# A minibinder against a Flavobacteriales TonB C-terminal domain

The binder covered a largely nonpolar patch of β-strands, with neighbouring loops and an acidic helix residue, on a TonB C-terminal domain-containing protein from a Flavobacteriales bacterium. All structures and binding effects were computed, not measured.

Target: MNKLIITLFLIVPLVGLSQSSEELKFDELFTQLDTMPTYVDGEEALLQFFNENSSMKFIKKKKYGSLVSINFIVSKEGKVYEPKVLVSTTKEKGEEVKRLILLTHWEPGIRKGKKVNVSHNLVVNVE

Starting binder, 68 residues: DEKELIELIIEQLEEFGVSEKIIDEFRKRENKLDADKMIDFIFRSVSKNSKNPEARSFVREFYRVFND

The two are predicted to dock like this:
């Protein structure tokens, strides 16, 4: 009986399922805030970051590219968790935005003067 | 294409639990309005008639991109 086969079969699937969905529960997750999360230096800086880190082209043209809608959690420390593509006309563009958003760091949302974990939506335009 | 985008938006609003009555209004107009007018209609209708914060945030982002 091959020990390596048994070990891989038992460990890898369980670790992937356990860590992705259950360990990232936040104390409170807000969708209504006094101040929304923001990317440092604004949307133009975010698009520049995407263009510098992707072979795809991210544009400001409204209406005529492929729009991707993505939901993600911005923690009170400004980190991104649990990205979910809500709308994409192609799978590959949705997956690329999901990869890119995980590389970003944000100013956190503010509620009653305190940094909070928040669910945040973004729509980007991919040529 | 823009028609496919509008269909995907409507489907996501259904998944958010936006009422069937509101969704029916979107589907009646889906092939009659261009994307700009359809996004505007969806945004105004959801903002006025839905209390679901996920649905409201979702349509606001599309509206922002189309009008910025």
């Amino acid at each position: 009986m091959n020990k390596l086969i048994i070990t891989l079969f038992l460990i890898v699937p369980l670790v992937g399922l356990s860590q992705s969905s259950e360990e990232l529960k936040f104390d409170e997750l807000f969708t209504q805030l006094d101040t929304m999360p923001t990317y440092v230096d604004g949307e133009e800086a975010l698009l520049q970051f995407f263009n510098e880190n992707s072979s795809m082209k991210f544009i400001k043209k409204k209406k005529y590219g492929s729009l991707v809608s993505i939901n993600f959690i911005v923690s009170k420390e400004g980190k991104v968790y649990e990205p979910k593509v809500l709308v994409s006309t192609t799978k590959e563009k949705g997956e690329e935005v999901k990869r890119l958003i995980l590389l970003t760091h944000w100013e956190p949302g503010i509620r009653k003067g305190k940094k909070v974990n928040v669910s945040h939506n973004l729509v980007v335009n991919v040529e | 294409d823009e028609k496919e985008l509008i269909e995907l938006i409507i489907e996501q609003l259904e998944e958010f639990g936006v009422s069937e009555k509101i969704i029916d209004e979107f589907r009646k107009r889906e092939n009659k309005l261009d994307a700009d007018k359809m996004i505007d209609f969806i945004f105004r209708s959801v903002s006025k008639n839905s209390k679901n914060p996920e649905a409201r945030s979702f349509v606001r982002e599309f509206y922002r991109v189309f009008n910025d």

The binder made contact mainly through helices 1 and 4. Each trial mutated the working design, the best found up to that point.

## F62K and F66W

In helix 4, binder F62 lay against target L67, S69, V87 and V123, and F66 against target L67. Together, F62K and F66W greatly impaired predicted binding. No reliable pose emerged, perhaps because burying lysine's charge among nonpolar side chains is costly.

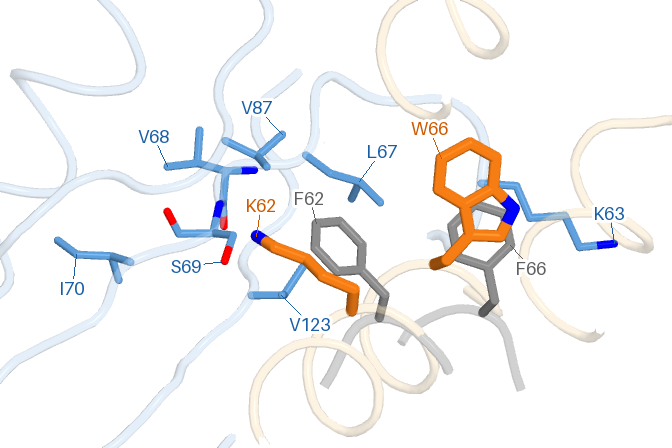
F62K and F66W overlaid on the earlier pose near target L67, V87 and V123, with old side chains gray, new ones orange and target residues blue. Dashes in these pictures mark polar contacts in a single prediction; the text goes by what most predictions agree on, which may be fewer bonds.

## L8V and E54S

Binder L8, in helix 1, rested on target V87 and T89, while E54, in helix 4, grazed target N121. The L8V/E54S variant was predicted to associate far less readily. Its placement was uncertain; valine may have been too short, and it suits helices less well than leucine.

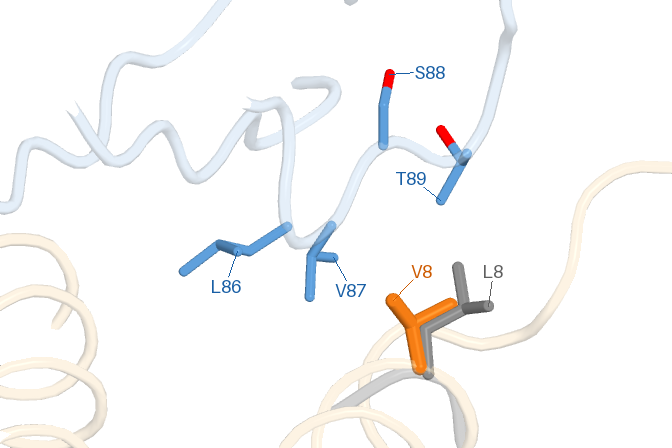
L8V overlaid on the earlier pose beside target V87 and T89.

## E4D and R64K

Binder E4 brushed target T89, and R64 formed a salt bridge with target E43. Modelling showed that E4D with R64K neither helped nor hurt appreciably. D4 had no lasting contact and K64 only skimmed target E43, suggesting that the salt bridge contributed little. The working design stayed unchanged.

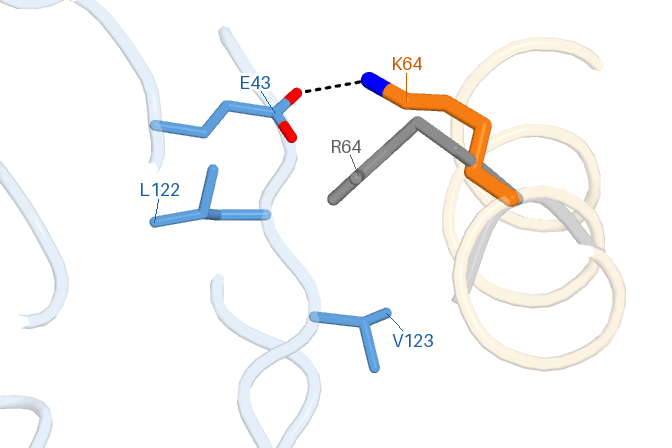
R64K with target E43, L122 and V123.

## E4I and E61G

E4I replaced the same peripheral residue, while E61G removed a helix 4 side chain that lay along target N121, L122 and V123 and hydrogen-bonded to the V123 backbone. The pair impaired predicted binding.

I4 made no stable contact, and G61 hardly reached the strand. The binder shifted, gaining contacts with target Y64, N71 and L86 but losing those made by its L5 and L8. Glutamate had probably helped hold it in register.

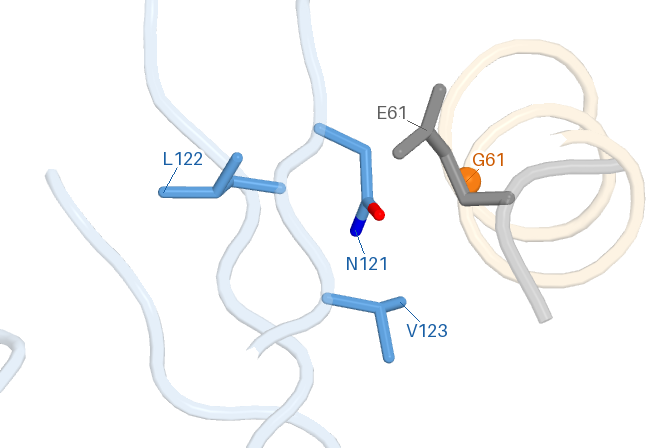
E61G beside target N121, L122 and V123.

## Q12W and V65W

Binder Q12, in helix 1, leaned on target L86, and V65, in helix 4, on target L67 and V123. The Q12W/V65W variant associated far less readily in the prediction. It had no dependable pose, possibly because the tryptophans were too bulky.

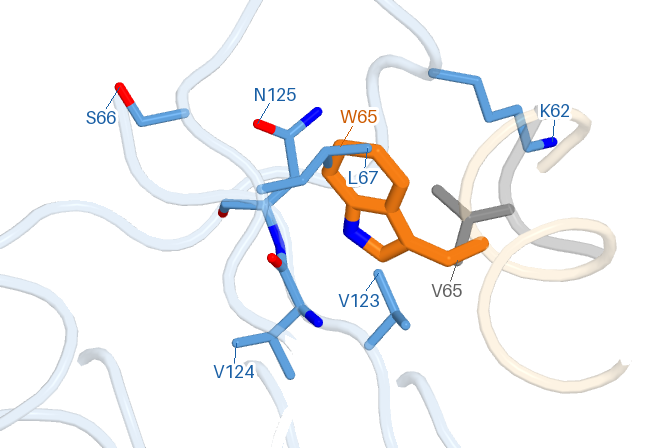
V65W overlaid on the earlier pose near target L67 and V123.

## L5F and D68K

Binder L5 packed against target L67, and the terminal D68 sat near the like-charged target E43. L5F with D68K hurt computed binding.

F5 reached target Y64, L67 and V87, while K68 found no regular partner. Other binder residues picked up target Y64 and L86, but binder F62 lost target L67. The larger ring may have displaced that central packing, outweighing the added contacts.

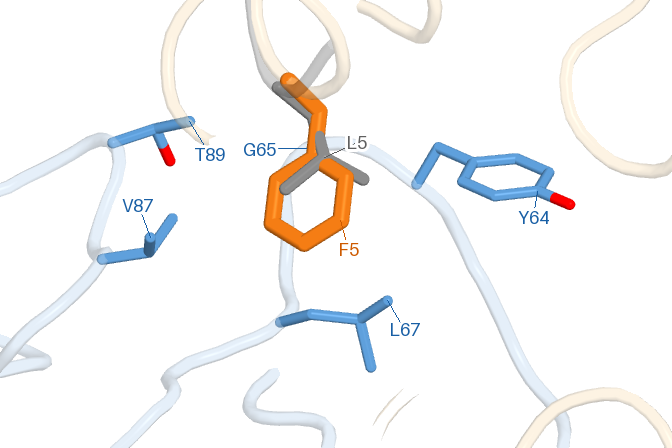
L5F among target Y64, L67 and V87.

## Q12I and F62V

Binder Q12 touched target L86, and F62 covered the middle of the strand patch. Q12I with F62V severely impaired predicted binding and left no trustworthy pose. Both changes were to nonpolar residues, but valine probably could not fill the space of a phenylalanine.

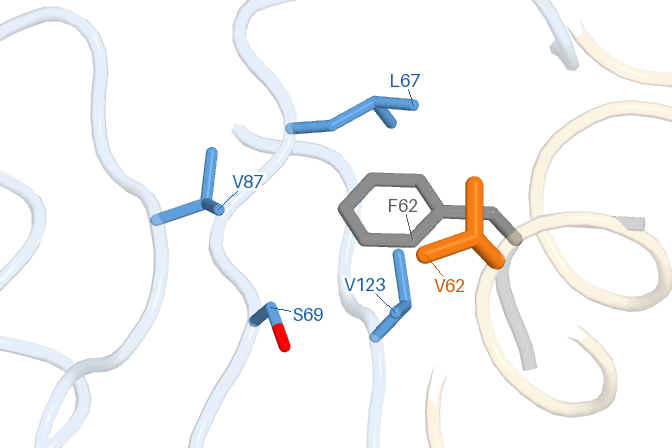
F62V overlaid on the earlier pose near target L67, S69, V87 and V123.

## E2L and F58Y

Binder E2 lightly touched target Y64, and F58, in helix 4, sat on target L86 and V87. The E2L/F58Y variant was expected to associate much less readily. No pose was convincing; tyrosine's hydroxyl may have lacked room or a partner, though E2L could also have contributed.

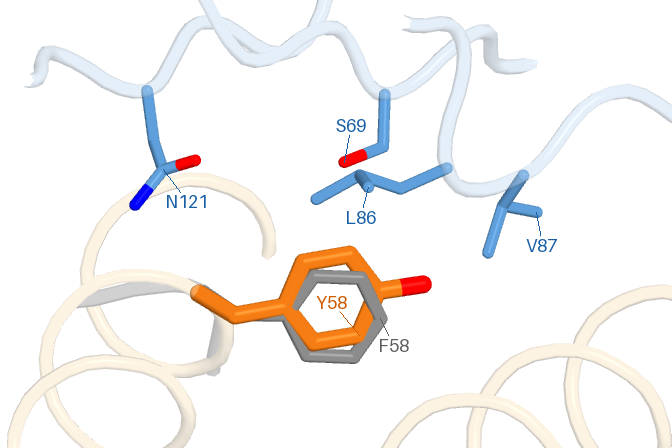
F58Y overlaid on the earlier pose beside target L86 and V87.

## P53D and F58I

Binder P53, early in helix 4, met target T31, while F58 covered target L86 and V87. P53D with F58I badly hurt predicted binding. The pose was unresolved, perhaps because branched isoleucine could not reproduce the ring's flat packing.

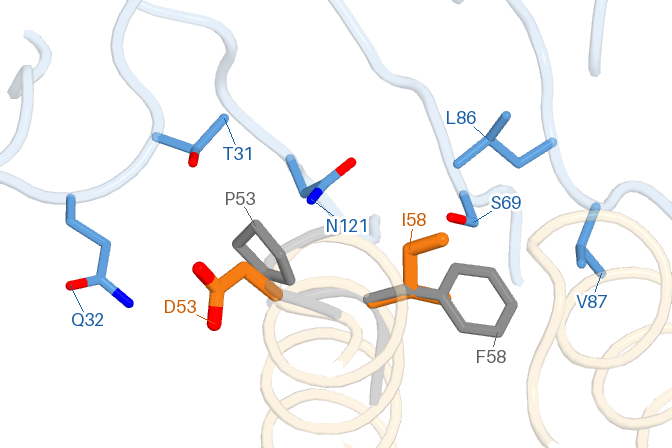
P53D and F58I overlaid on the earlier pose near target T31, L86 and V87.

## L8R and F66H

Binder L8 contacted target V87 and T89, and F66 contacted target L67. L8R with F66H impaired modelled binding.

R8 kept target V87 and hydrogen-bonded to the target S88 backbone, H66 turned to target Y64, and the backbone of binder D68 bonded to target K61. These gains apparently did not repay the lost nonpolar packing.

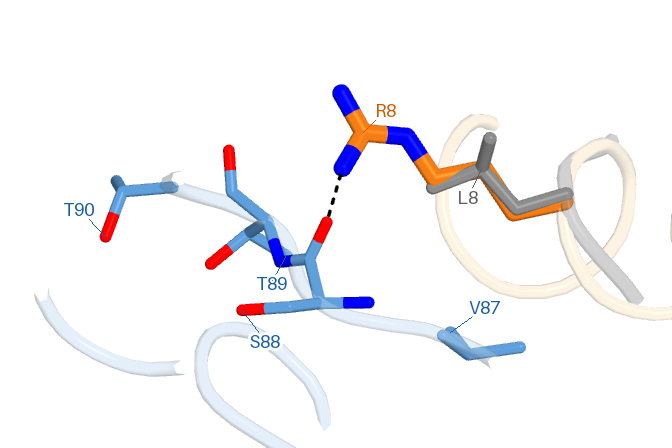
L8R beside target V87, S88 and T89.

## L5N and E61H

Binder L5 rested on target L67, and E61 bonded to the target V123 backbone. The L5N/E61H variant was predicted to associate far less readily. It could not be placed with confidence; asparagine is a poor partner for leucine, and histidine may have missed the backbone bond.

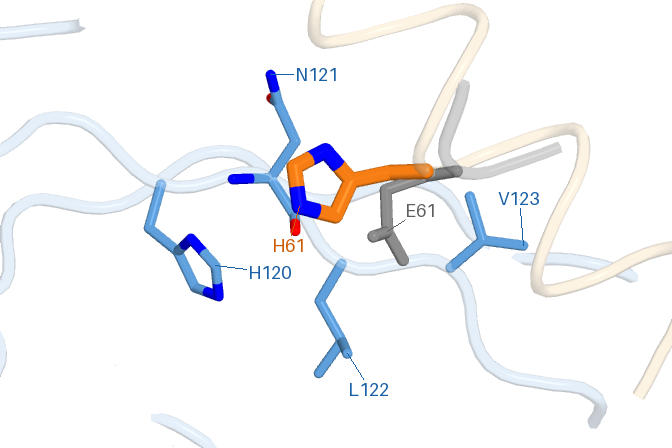
E61H overlaid on the earlier pose along target N121, L122 and V123.

## L5I and Q12W

In helix 1, binder L5 and Q12 touched target L67 and L86, respectively. L5I with Q12W greatly hurt computed binding, again without a credible pose. Tryptophan at binder position 12 was shared with an earlier setback, which made it a suspect, but it was never tested alone.

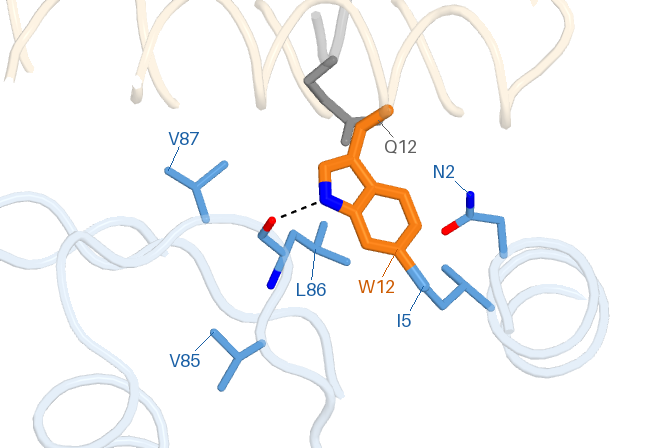
Q12W near target V85, L86 and V87.

## P53K and E61D

Binder P53 touched target T31, and E61 ran along target N121 to V123. P53K with E61D strongly impaired predicted binding.

K53 had no persistent contact, D61 merely packed against target V123, and binder L5 lost target L67. Aspartate kept the charge but was probably too short for the backbone hydrogen bond.

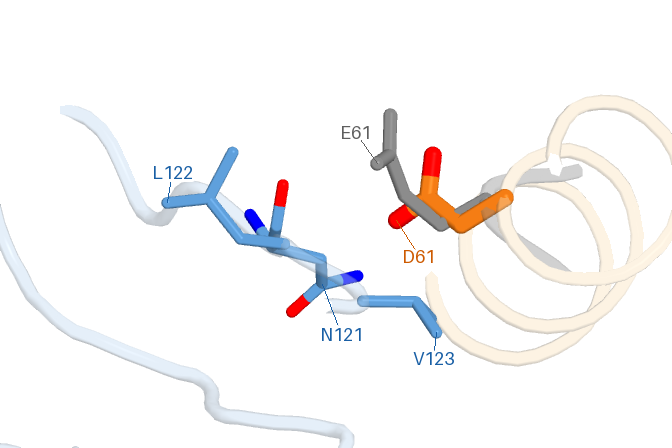
E61D beside target N121, L122 and V123.

## I39L and V65H

Binder I39, in helix 3, had no consistent target contact, while V65 lay on target L67 and V123. The I39L/V65H variant was predicted to associate more readily and became the working design.

L39 reached target Y64. H65 packed against target K62, V123 and V124, and hydrogen-bonded to target N125 and the V123 backbone. The pose shifted, bringing binder L5 and A35 onto target Y64 and binder F16 onto target L86, while binder L8 left target T89. Histidine's compact polar ring plausibly suited the strand edge better than valine or tryptophan, although the two mutations were not separated.

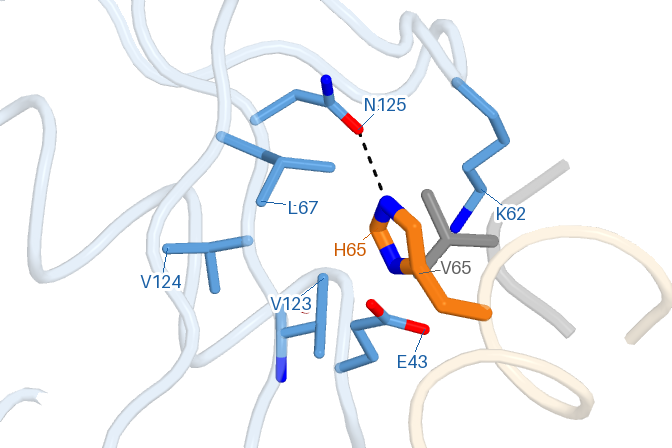
V65H among target K62, V123, V124 and N125.

## I6M and S57G

Binder I6, in helix 1, had no sustained contact, and S57, in helix 4, hydrogen-bonded to target N121. I6M with S57G helped predicted binding, and both were carried forward.

M6 settled against target Y64, and G57 bonded to target N121 through its own backbone. Flexible methionine may have fitted the tyrosine ring, while glycine may have let the helix approach closely.

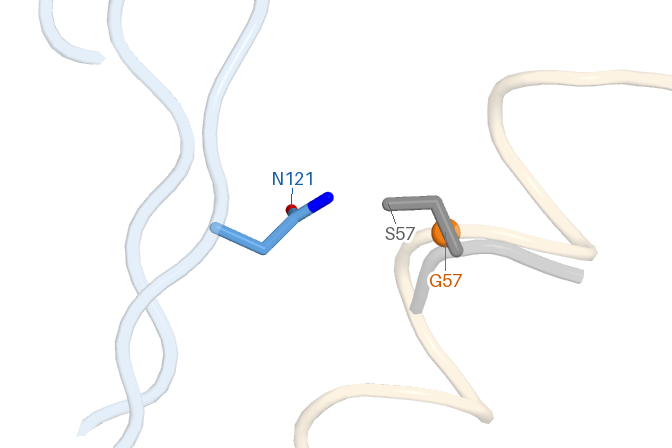
S57G beside target N121.

## A35G and G57F

Binder A35, in helix 3, packed against target Y64, and G57 bonded to target N121. A35G with G57F sharply impaired modelled binding.

G35 scarcely touched the tyrosine. F57 reached target F26, F30, H120 and N121, but binder E61 lost its packing on target L122 and V123 and its backbone bond. The ring probably wedged helix 4 away from the strand.

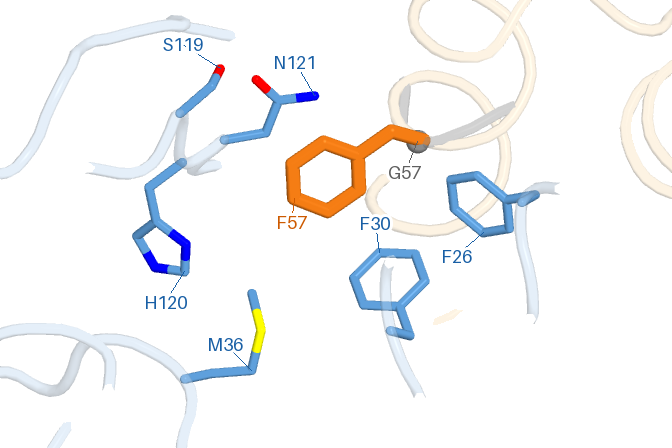
G57F near target F26, F30, H120 and N121, with the old binder overlaid on the new pose.

## Q12L and F58L

Binder Q12 and F58 both contacted target L86, with F58 also on target V87. The Q12L/F58L variant was predicted to associate far less readily. No firm pose was found; leucine, like isoleucine, may have been an inadequate substitute for the ring.

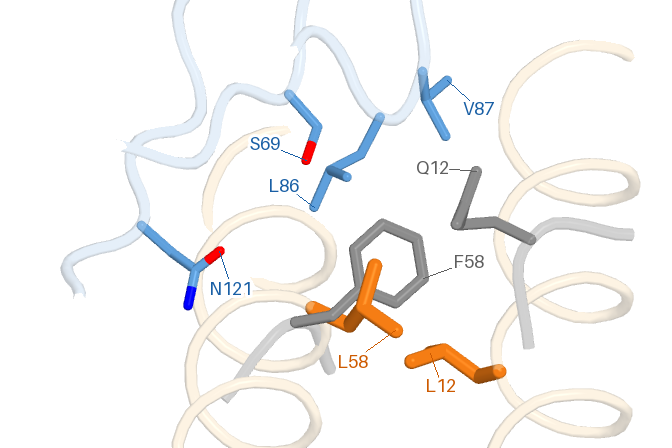
Q12L and F58L overlaid on the earlier pose near target L86 and V87.

## The final design

The best design carried I6M, I39L, S57G and V65H. Its predicted binding was far better than at the start, and its interface was modelled with confidence, although binder L39 no longer made a steady contact.

Final binder: DEKELMELIIEQLEEFGVSEKIIDEFRKRENKLDADKMLDFIFRSVSKNSKNPEARGFVREFYRHFND

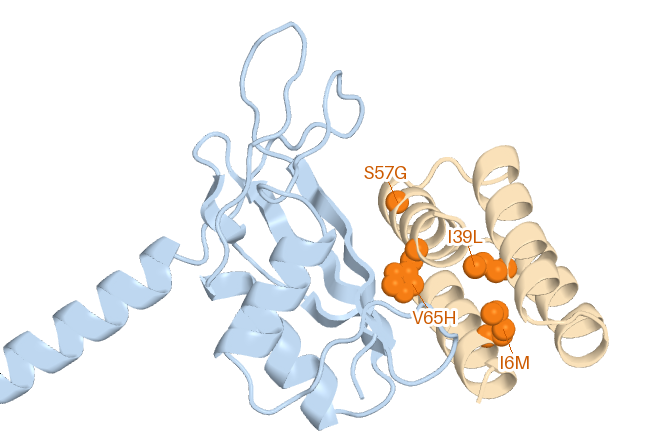
The final complex, with the target pale blue, the binder pale orange and the mutated side chains as orange spheres.

## What this target wants from a binder

Because mutations came in pairs, preferences at single positions remain inferences. The predictions favored nonpolar cover over target L67, L86, V87 and V123, supplied by binder L5, L8, F58, F62 and F66, with Q12 and F16 alongside. Target Y64 gathered further packing from binder residues including M6 and A35.

Along the target strand from N121 to N125, the predictions favored a very small residue at binder position 57, glutamate at 61 and histidine at 65, the last two bonding to the target V123 backbone. The salt bridge from binder R64 seemed dispensable.

The changes to avoid, by these predictions, were shrinking the central phenylalanines or making them polar, replacing binder Q12 or E61, and adding large aromatics at binder positions 57 or 65. Extra contacts did not help when they came at the expense of the central packing or the bond to the strand.